Q: The target is the ribosomal processing cysteine protease Prp, from the Terrabacteria group: MIKVFIKNNSITLKGHANFADYGKDIVCASVSSIIITSVNNMMSIDEDAVKYSDDGNTLIVEIVKEDKLVYRLFDNLKELLTDLSKDYPKNIRIESEE

The starting design is an 88-residue minibinder: NLRRYLARYLAINLDVLFDYIDDGDEEERRLIRAVRAAMADYQRAVTKAKEKLEDGDEDDEDAVDKLIRGQKDLQKAVRALIRFILNQ

How does it sit?

A: All structures and outcomes here are computed, and none is measured. The binder's first helix lies against target I26, I36, V39 and M43. Its second sets Y42 against target T37, N40 and N41. Its third runs from a hydrophobic patch around target I45 and L73, across a polar middle, to target I26 and Y88.

Q: Binder D60 touches target L69, V64 nestles among target I45, L69, R72 and L73, and Q75 hydrogen-bonds to target S33. Would D60M/V64D/Q75V strengthen the grip?

A: No, the predicted grip weakens sharply, and no reliable pose emerges. Burying aspartate in a hydrophobic patch is a likely cost, though the other mutations may contribute.

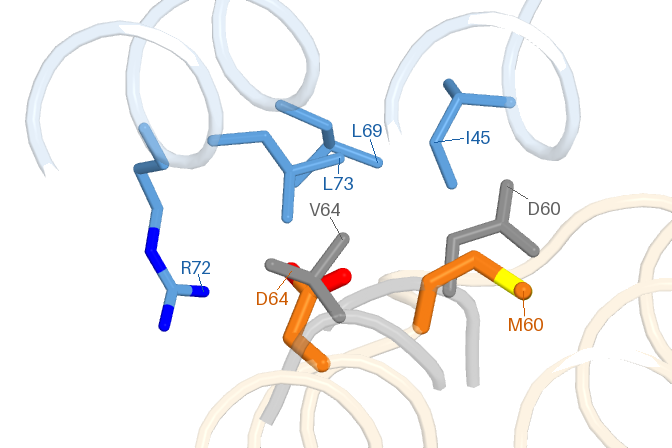
V64D and D60M, laid onto the earlier pose near target I45, L69, R72 and L73, with old side chains gray, new ones orange and target residues blue. Throughout, dashed lines are the polar contacts of just the one model drawn; only those that persist from model to model count as bonds in the text.

Q: Binder Y9 rests on target F19 and I36 and hydrogen-bonds to D54, N13 meets target S32, and V46 grazes target N40 and S44. Should I expect Y9M/N13Q/V46Q to leave binding intact, or change it?

A: Leave it intact, by prediction. M9 only brushes target I36, Q13 still meets S32, and Q46 stays marginal. The tyrosine seems dispensable.

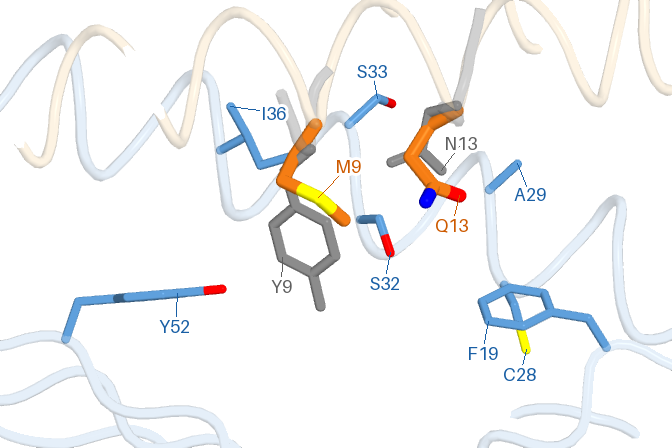
N13Q and Y9M near target F19, S32, I36 and Y52.

Q: Binder L2 lies on target M43 and Y52, and Y9 on F19 and I36. Q71 hydrogen-bonds to target T37, S38, N41 and N76, and K72 pairs with target E79. Gain, loss or no change from L2P/Y9K/Q71D/K72R?

A: A predicted gain, and this becomes the running best. P2 and K9 make no stable contact, and D71 bonds only to target N41. R72 keeps the salt bridge and adds a hydrogen bond to target N76, as arginine's broad tip allows. With so much contact lost, the improvement is hard to explain.

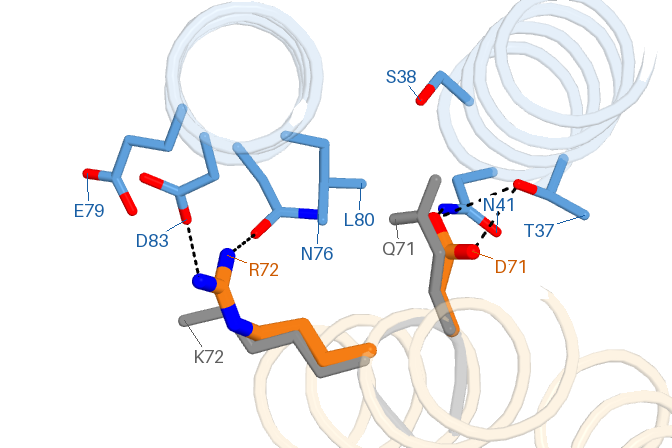
Q71D and K72R near target T37, N41, N76 and E79.

Q: Binder K9 and I12 now lack steady partners, D71 bonds to target N41, and I82 grazes target I26. Compare K9Y/I12P/D71H/I82L with the running best: which binds more tightly?

A: The running best, by a wide predicted margin. Yet H71 bonds to target T37, N41 and N76, P12 meets I36, and L82 settles on I26, while Y9 finds no partner. Contacts don't explain the loss; proline may strain the first helix.

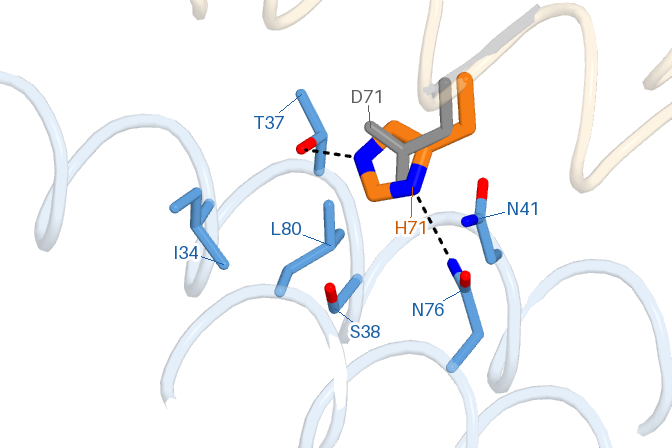
D71H near target T37, S38, N41 and N76.

Q: Binder K9 has no regular partner, V78 brushes target S33, and R79 skims target S30, L84 and D87. Is binding preserved in K9R/V78F/R79M?

A: No, predicted binding is reduced. R9 makes glancing contacts, F78 presses on target A29 and S33, and M79 on I26, S30, L84 and Y88. The pose shifts and binder Q75 leaves target L80, perhaps because the phenyl ring needs room.

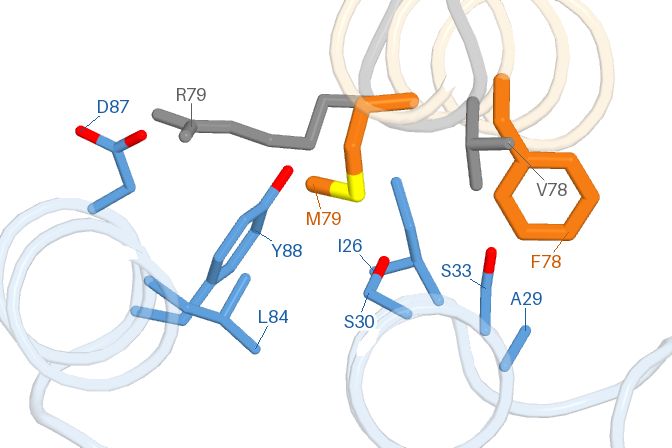
R79M and V78F near target A29, S33, L84 and Y88.

Q: Binder R3, N13 and D60 have no lasting target contacts in the running best. Would R3N/N13V/D60L strengthen the grip?

A: Yes, it strengthens predicted binding, and all three mutations carry forward. N3 hydrogen-bonds to target N40 and S44, V13 sits on A29, and L60 brushes L69. Each plausibly matches its surroundings, amide against polar groups and hydrocarbon against hydrocarbon, but none can be credited alone.

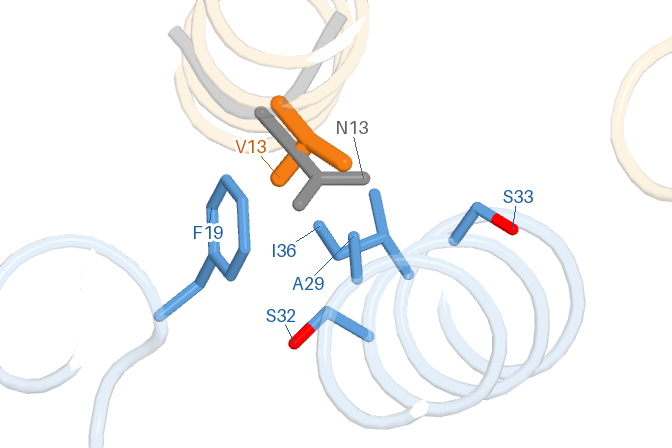
N13V near target A29, S32, S33 and I36.

Q: Binder L17 touches target I26 and A29, and L53 touches target I45. Q75 hydrogen-bonds to target S33 and T37 while lying against I34 and L80. Should I expect L17M/L53I/Q75T to leave binding intact, or change it?

A: Change it, for the worse, in the prediction. M17 keeps its partners, but I53 loosens from target I45, and T75 retains the I34 and L80 contacts without the hydrogen bonds. Threonine is probably too short to make them.

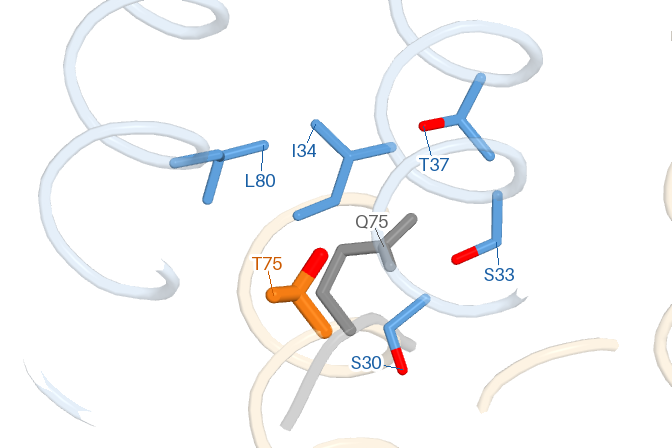
Q75T near target S33, I34, T37 and L80.

Q: Binder L6 covers target I36, V39 and N40, L10 meets target S33, V13 meets A29, and I68 lies on target L73 and N76. Gain, loss or no change from L6I/L10S/V13S/I68Q?

A: A large predicted loss, with no dependable pose to inspect. Turning three nonpolar side chains polar probably strips hydrophobic contact from both the first and third helices.

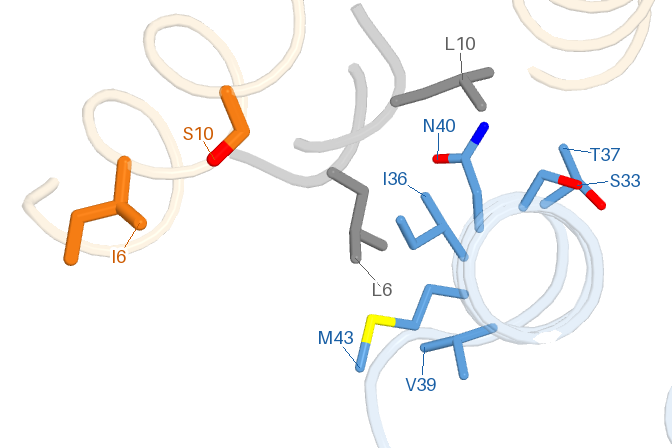
L6I and L10S, laid onto the earlier pose near target S33, I36, V39 and N40.

Q: Binder Y20 bonds to the backbone of target G23 and, like I85, touches target I26. V64 fills its hydrophobic patch, and L67 rests on target N41. Compare Y20E/V64M/L67V/I85A with the running best: which binds more tightly?

A: The running best is predicted to be far tighter. M64 keeps target I45 and L73 but loses L69 and R72. E20 stays by G23 and I26 without the hydrogen bond, while V67 and A85 pull back from their partners. Poorer fit at several sites may add up.

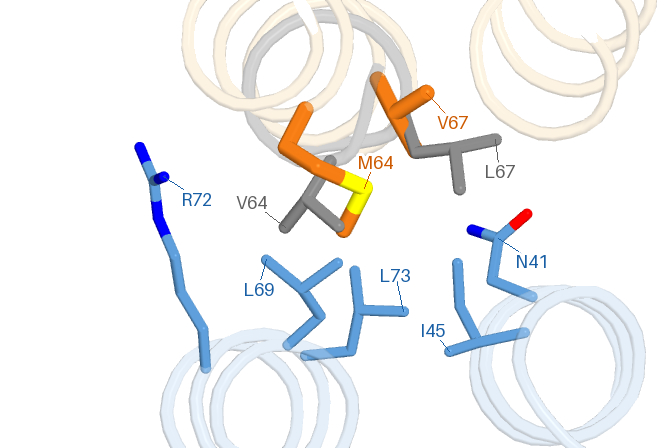
V64M and L67V near target N41, I45, L69 and L73.

Q: Binder L6 lies on target I36, V39 and N40, K50 grazes target S44, and R79 forms a salt bridge with target D87. Is binding preserved in L6M/K50E/R79Q?

A: Yes, essentially preserved in the prediction. Flexible, nonpolar M6 covers the same residues, and E50 stays peripheral. Q79 trades the salt bridge for hydrogen bonds to target S30 and Y88, which may compensate.

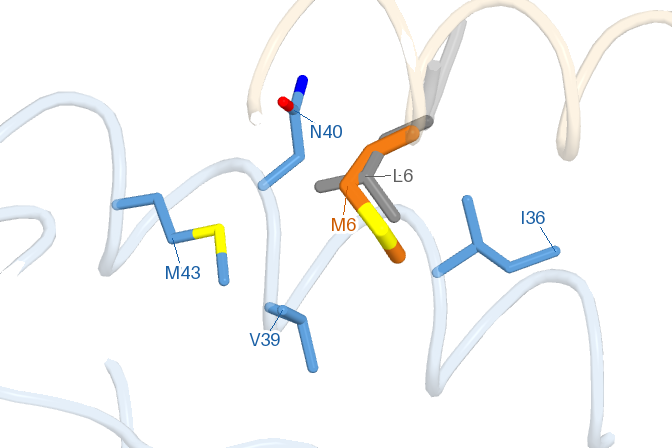
L6M near target I36, V39, N40 and M43.

Q: Binder A7 and I21 make no steady target contact, and R79 pairs with target D87. Would A7M/I21V/R79K strengthen the grip?

A: Yes, predicted binding strengthens, making this the running best. K79 keeps the salt bridge and also lies against target L84, a pairing suited to lysine's charged tip and greasy stem. M7 grazes target N40, V21 remains out of contact, and binder N3 gains a bond to the N40 backbone. Any of these could contribute.

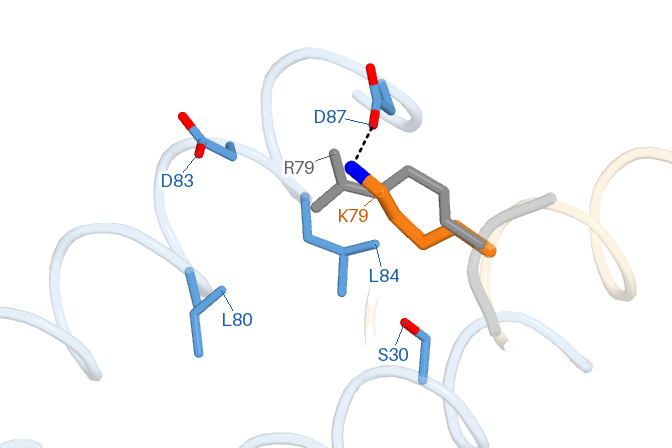
R79K near target L80, D83, L84 and D87.

Q: Binder N3 hydrogen-bonds to target N40 and S44, and M7 brushes N40. Y42 lies on target T37 and N41, bonding to N40, N41 and the T37 backbone. Should I expect N3Q/M7S/Y42T to leave binding intact, or change it?

A: Change it, much for the worse, by prediction. Q3 keeps its hydrogen bonds and S7 still brushes target N40, but T42 hardly reaches T37 and N41. Losing the tyrosine's packing and bonding is the likeliest cause.

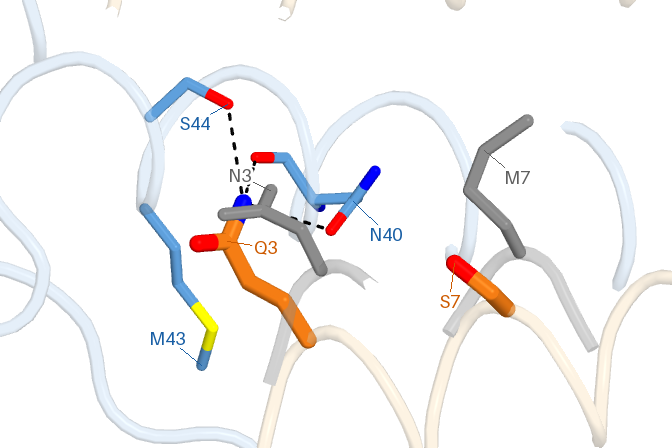
N3Q and M7S near target N40, M43 and S44.

Q: Binder Y20 rests on target F19 and I26, Y42 on T37 and N41, K50 on S44, and V64 on I45, L69, R72 and L73. Gain, loss or no change from Y20W/Y42R/K50R/V64T?

A: A large predicted loss. W20 moves to target Y22 and G23, R50 adds a bond to S44, and T64 loses I45 and R72. R42 keeps the hydrogen bonds but not the packing on target N41. The ring at 42 may matter, as may a fully nonpolar residue at 64.

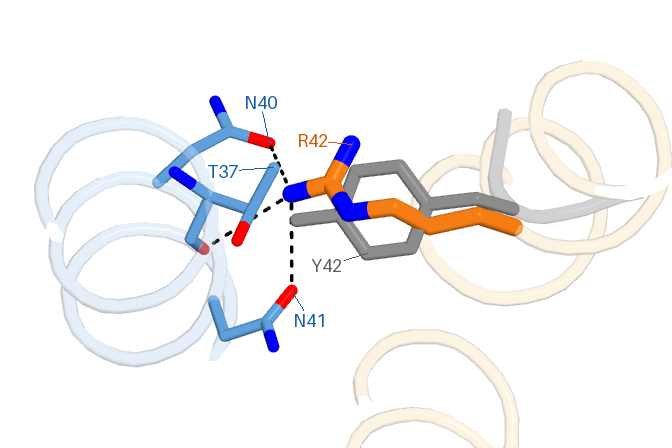
Y42R near target T37, N40 and N41.

Q: Binder P2 touches target M43 and E47, N3 bonds to target N40 and S44, and K79 meets target L84 and D87. Compare P2K/N3Y/K79T with the running best: which binds more tightly?

A: The running best does, in the prediction. K2 keeps only target M43, Y3 leans on N40 without hydrogen bonds, and T79 scarcely reaches D87. Lost polar pairings at both ends probably explain it.

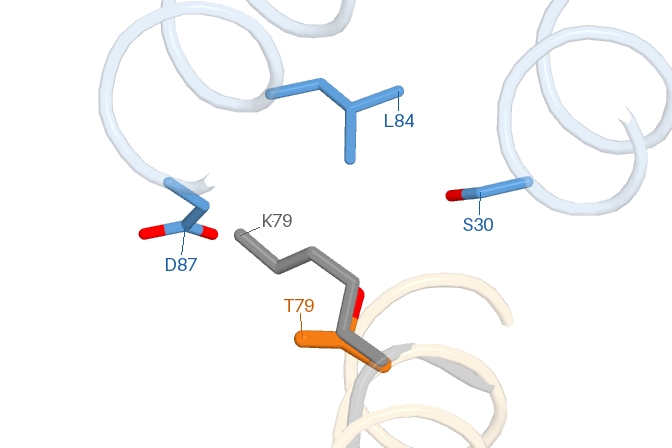
K79T near target S30, L84 and D87.

Q: Binder Y20, I82 and I85 all touch target I26, with Y20 also on F19 and I82 on S30. Is binding preserved in Y20R/I82V/I85A?

A: Yes, predicted binding is essentially preserved. R20 stays on target I26 and bonds to the backbone of Y22 and G23, V82 keeps I26, and A85 only grazes it. This edge seems forgiving, so I85A alone is unlikely to explain the earlier loss.

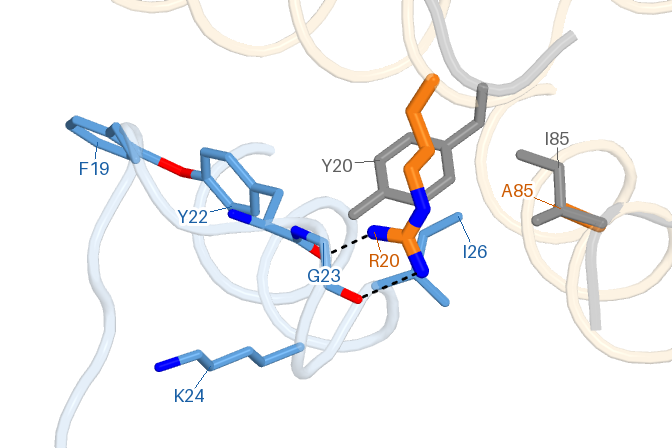
Y20R and I85A near target F19, Y22, G23 and I26.

Q: Binder K9 hydrogen-bonds to target Y52, D71 bonds to target T37 and N41, and I82 touches target I26 and S30. Would K9E/D71P/I82T strengthen the grip?

A: No, it weakens the predicted grip. E9 merely brushes target I36, while T82 keeps I26 and bonds to Y88. P71 rests on target T37, but its side chain cannot hydrogen-bond, and it may distort the helix.

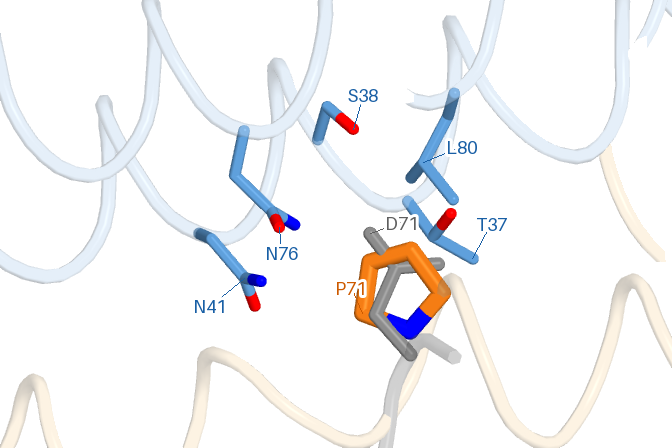
D71P near target T37, S38, N41 and N76.

Q: Binder P2 meets target M43 and E47, V64 sits among target I45, L69, R72 and L73, and L74 grazes target T37. Should I expect P2V/V64I/L74F to leave binding intact, or change it?

A: Leave it intact, as predicted. V2 keeps the same partners, F74 rests on target T37, and I64 holds all but L73. Isoleucine probably fits because, like valine, it is branched and nonpolar.

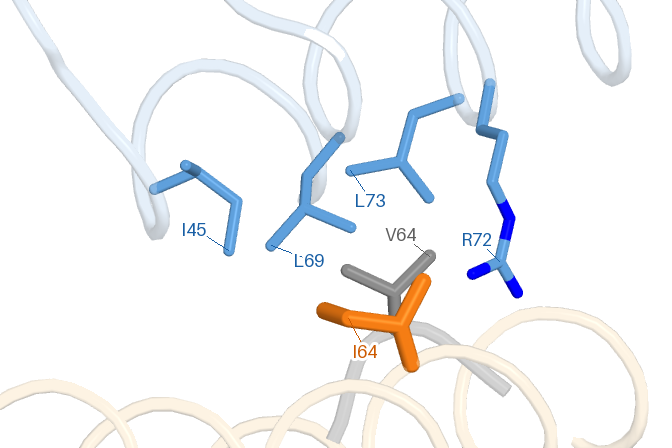
V64I near target I45, L69, R72 and L73.

Q: Which design comes out best overall?

A: The one carrying L2P/R3N/A7M/Y9K/N13V/I21V/D60L/Q71D/K72R/R79K. It is predicted to bind far better than the start, with a confidently modelled interface.

Its sequence is: NPNRYLMRKLAIVLDVLFDYVDDGDEEERRLIRAVRAAMADYQRAVTKAKEKLEDGDEDLEDAVDKLIRGDRDLQKAVKALIRFILNQ

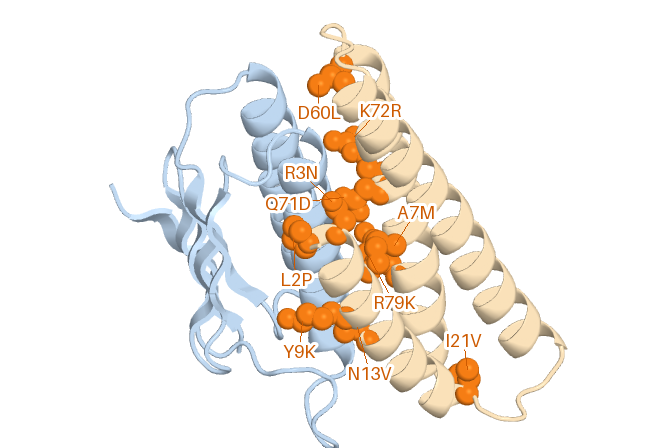
The whole final complex, with the target pale blue, the binder pale orange and side chains that differ from the start as orange spheres.

Q: What does this target want from a binder?

A: Mutations always came in groups, so each preference is an inference. The predictions favor nonpolar side chains at binder 6, 10, 13 and 68, with leucine or methionine at 6 against target I36 and V39. They favor valine or isoleucine at binder 64, against target I45 and L69.

The polar middle appears to want binder Y42 and D71 at target T37 and N41, Q75 at target S33, and N3 at target N40 and S44. Positive charges at binder 72 and 79 suit target E79 and D87, although glutamine is tolerated at 79. The edge around target I26 allows some variation.

The predictions argue against polar residues or methionine at binder 64, replacing Y42, short side chains at 75 and 79, and proline in mid-helix. Extra contacts alone do not reliably improve predicted binding.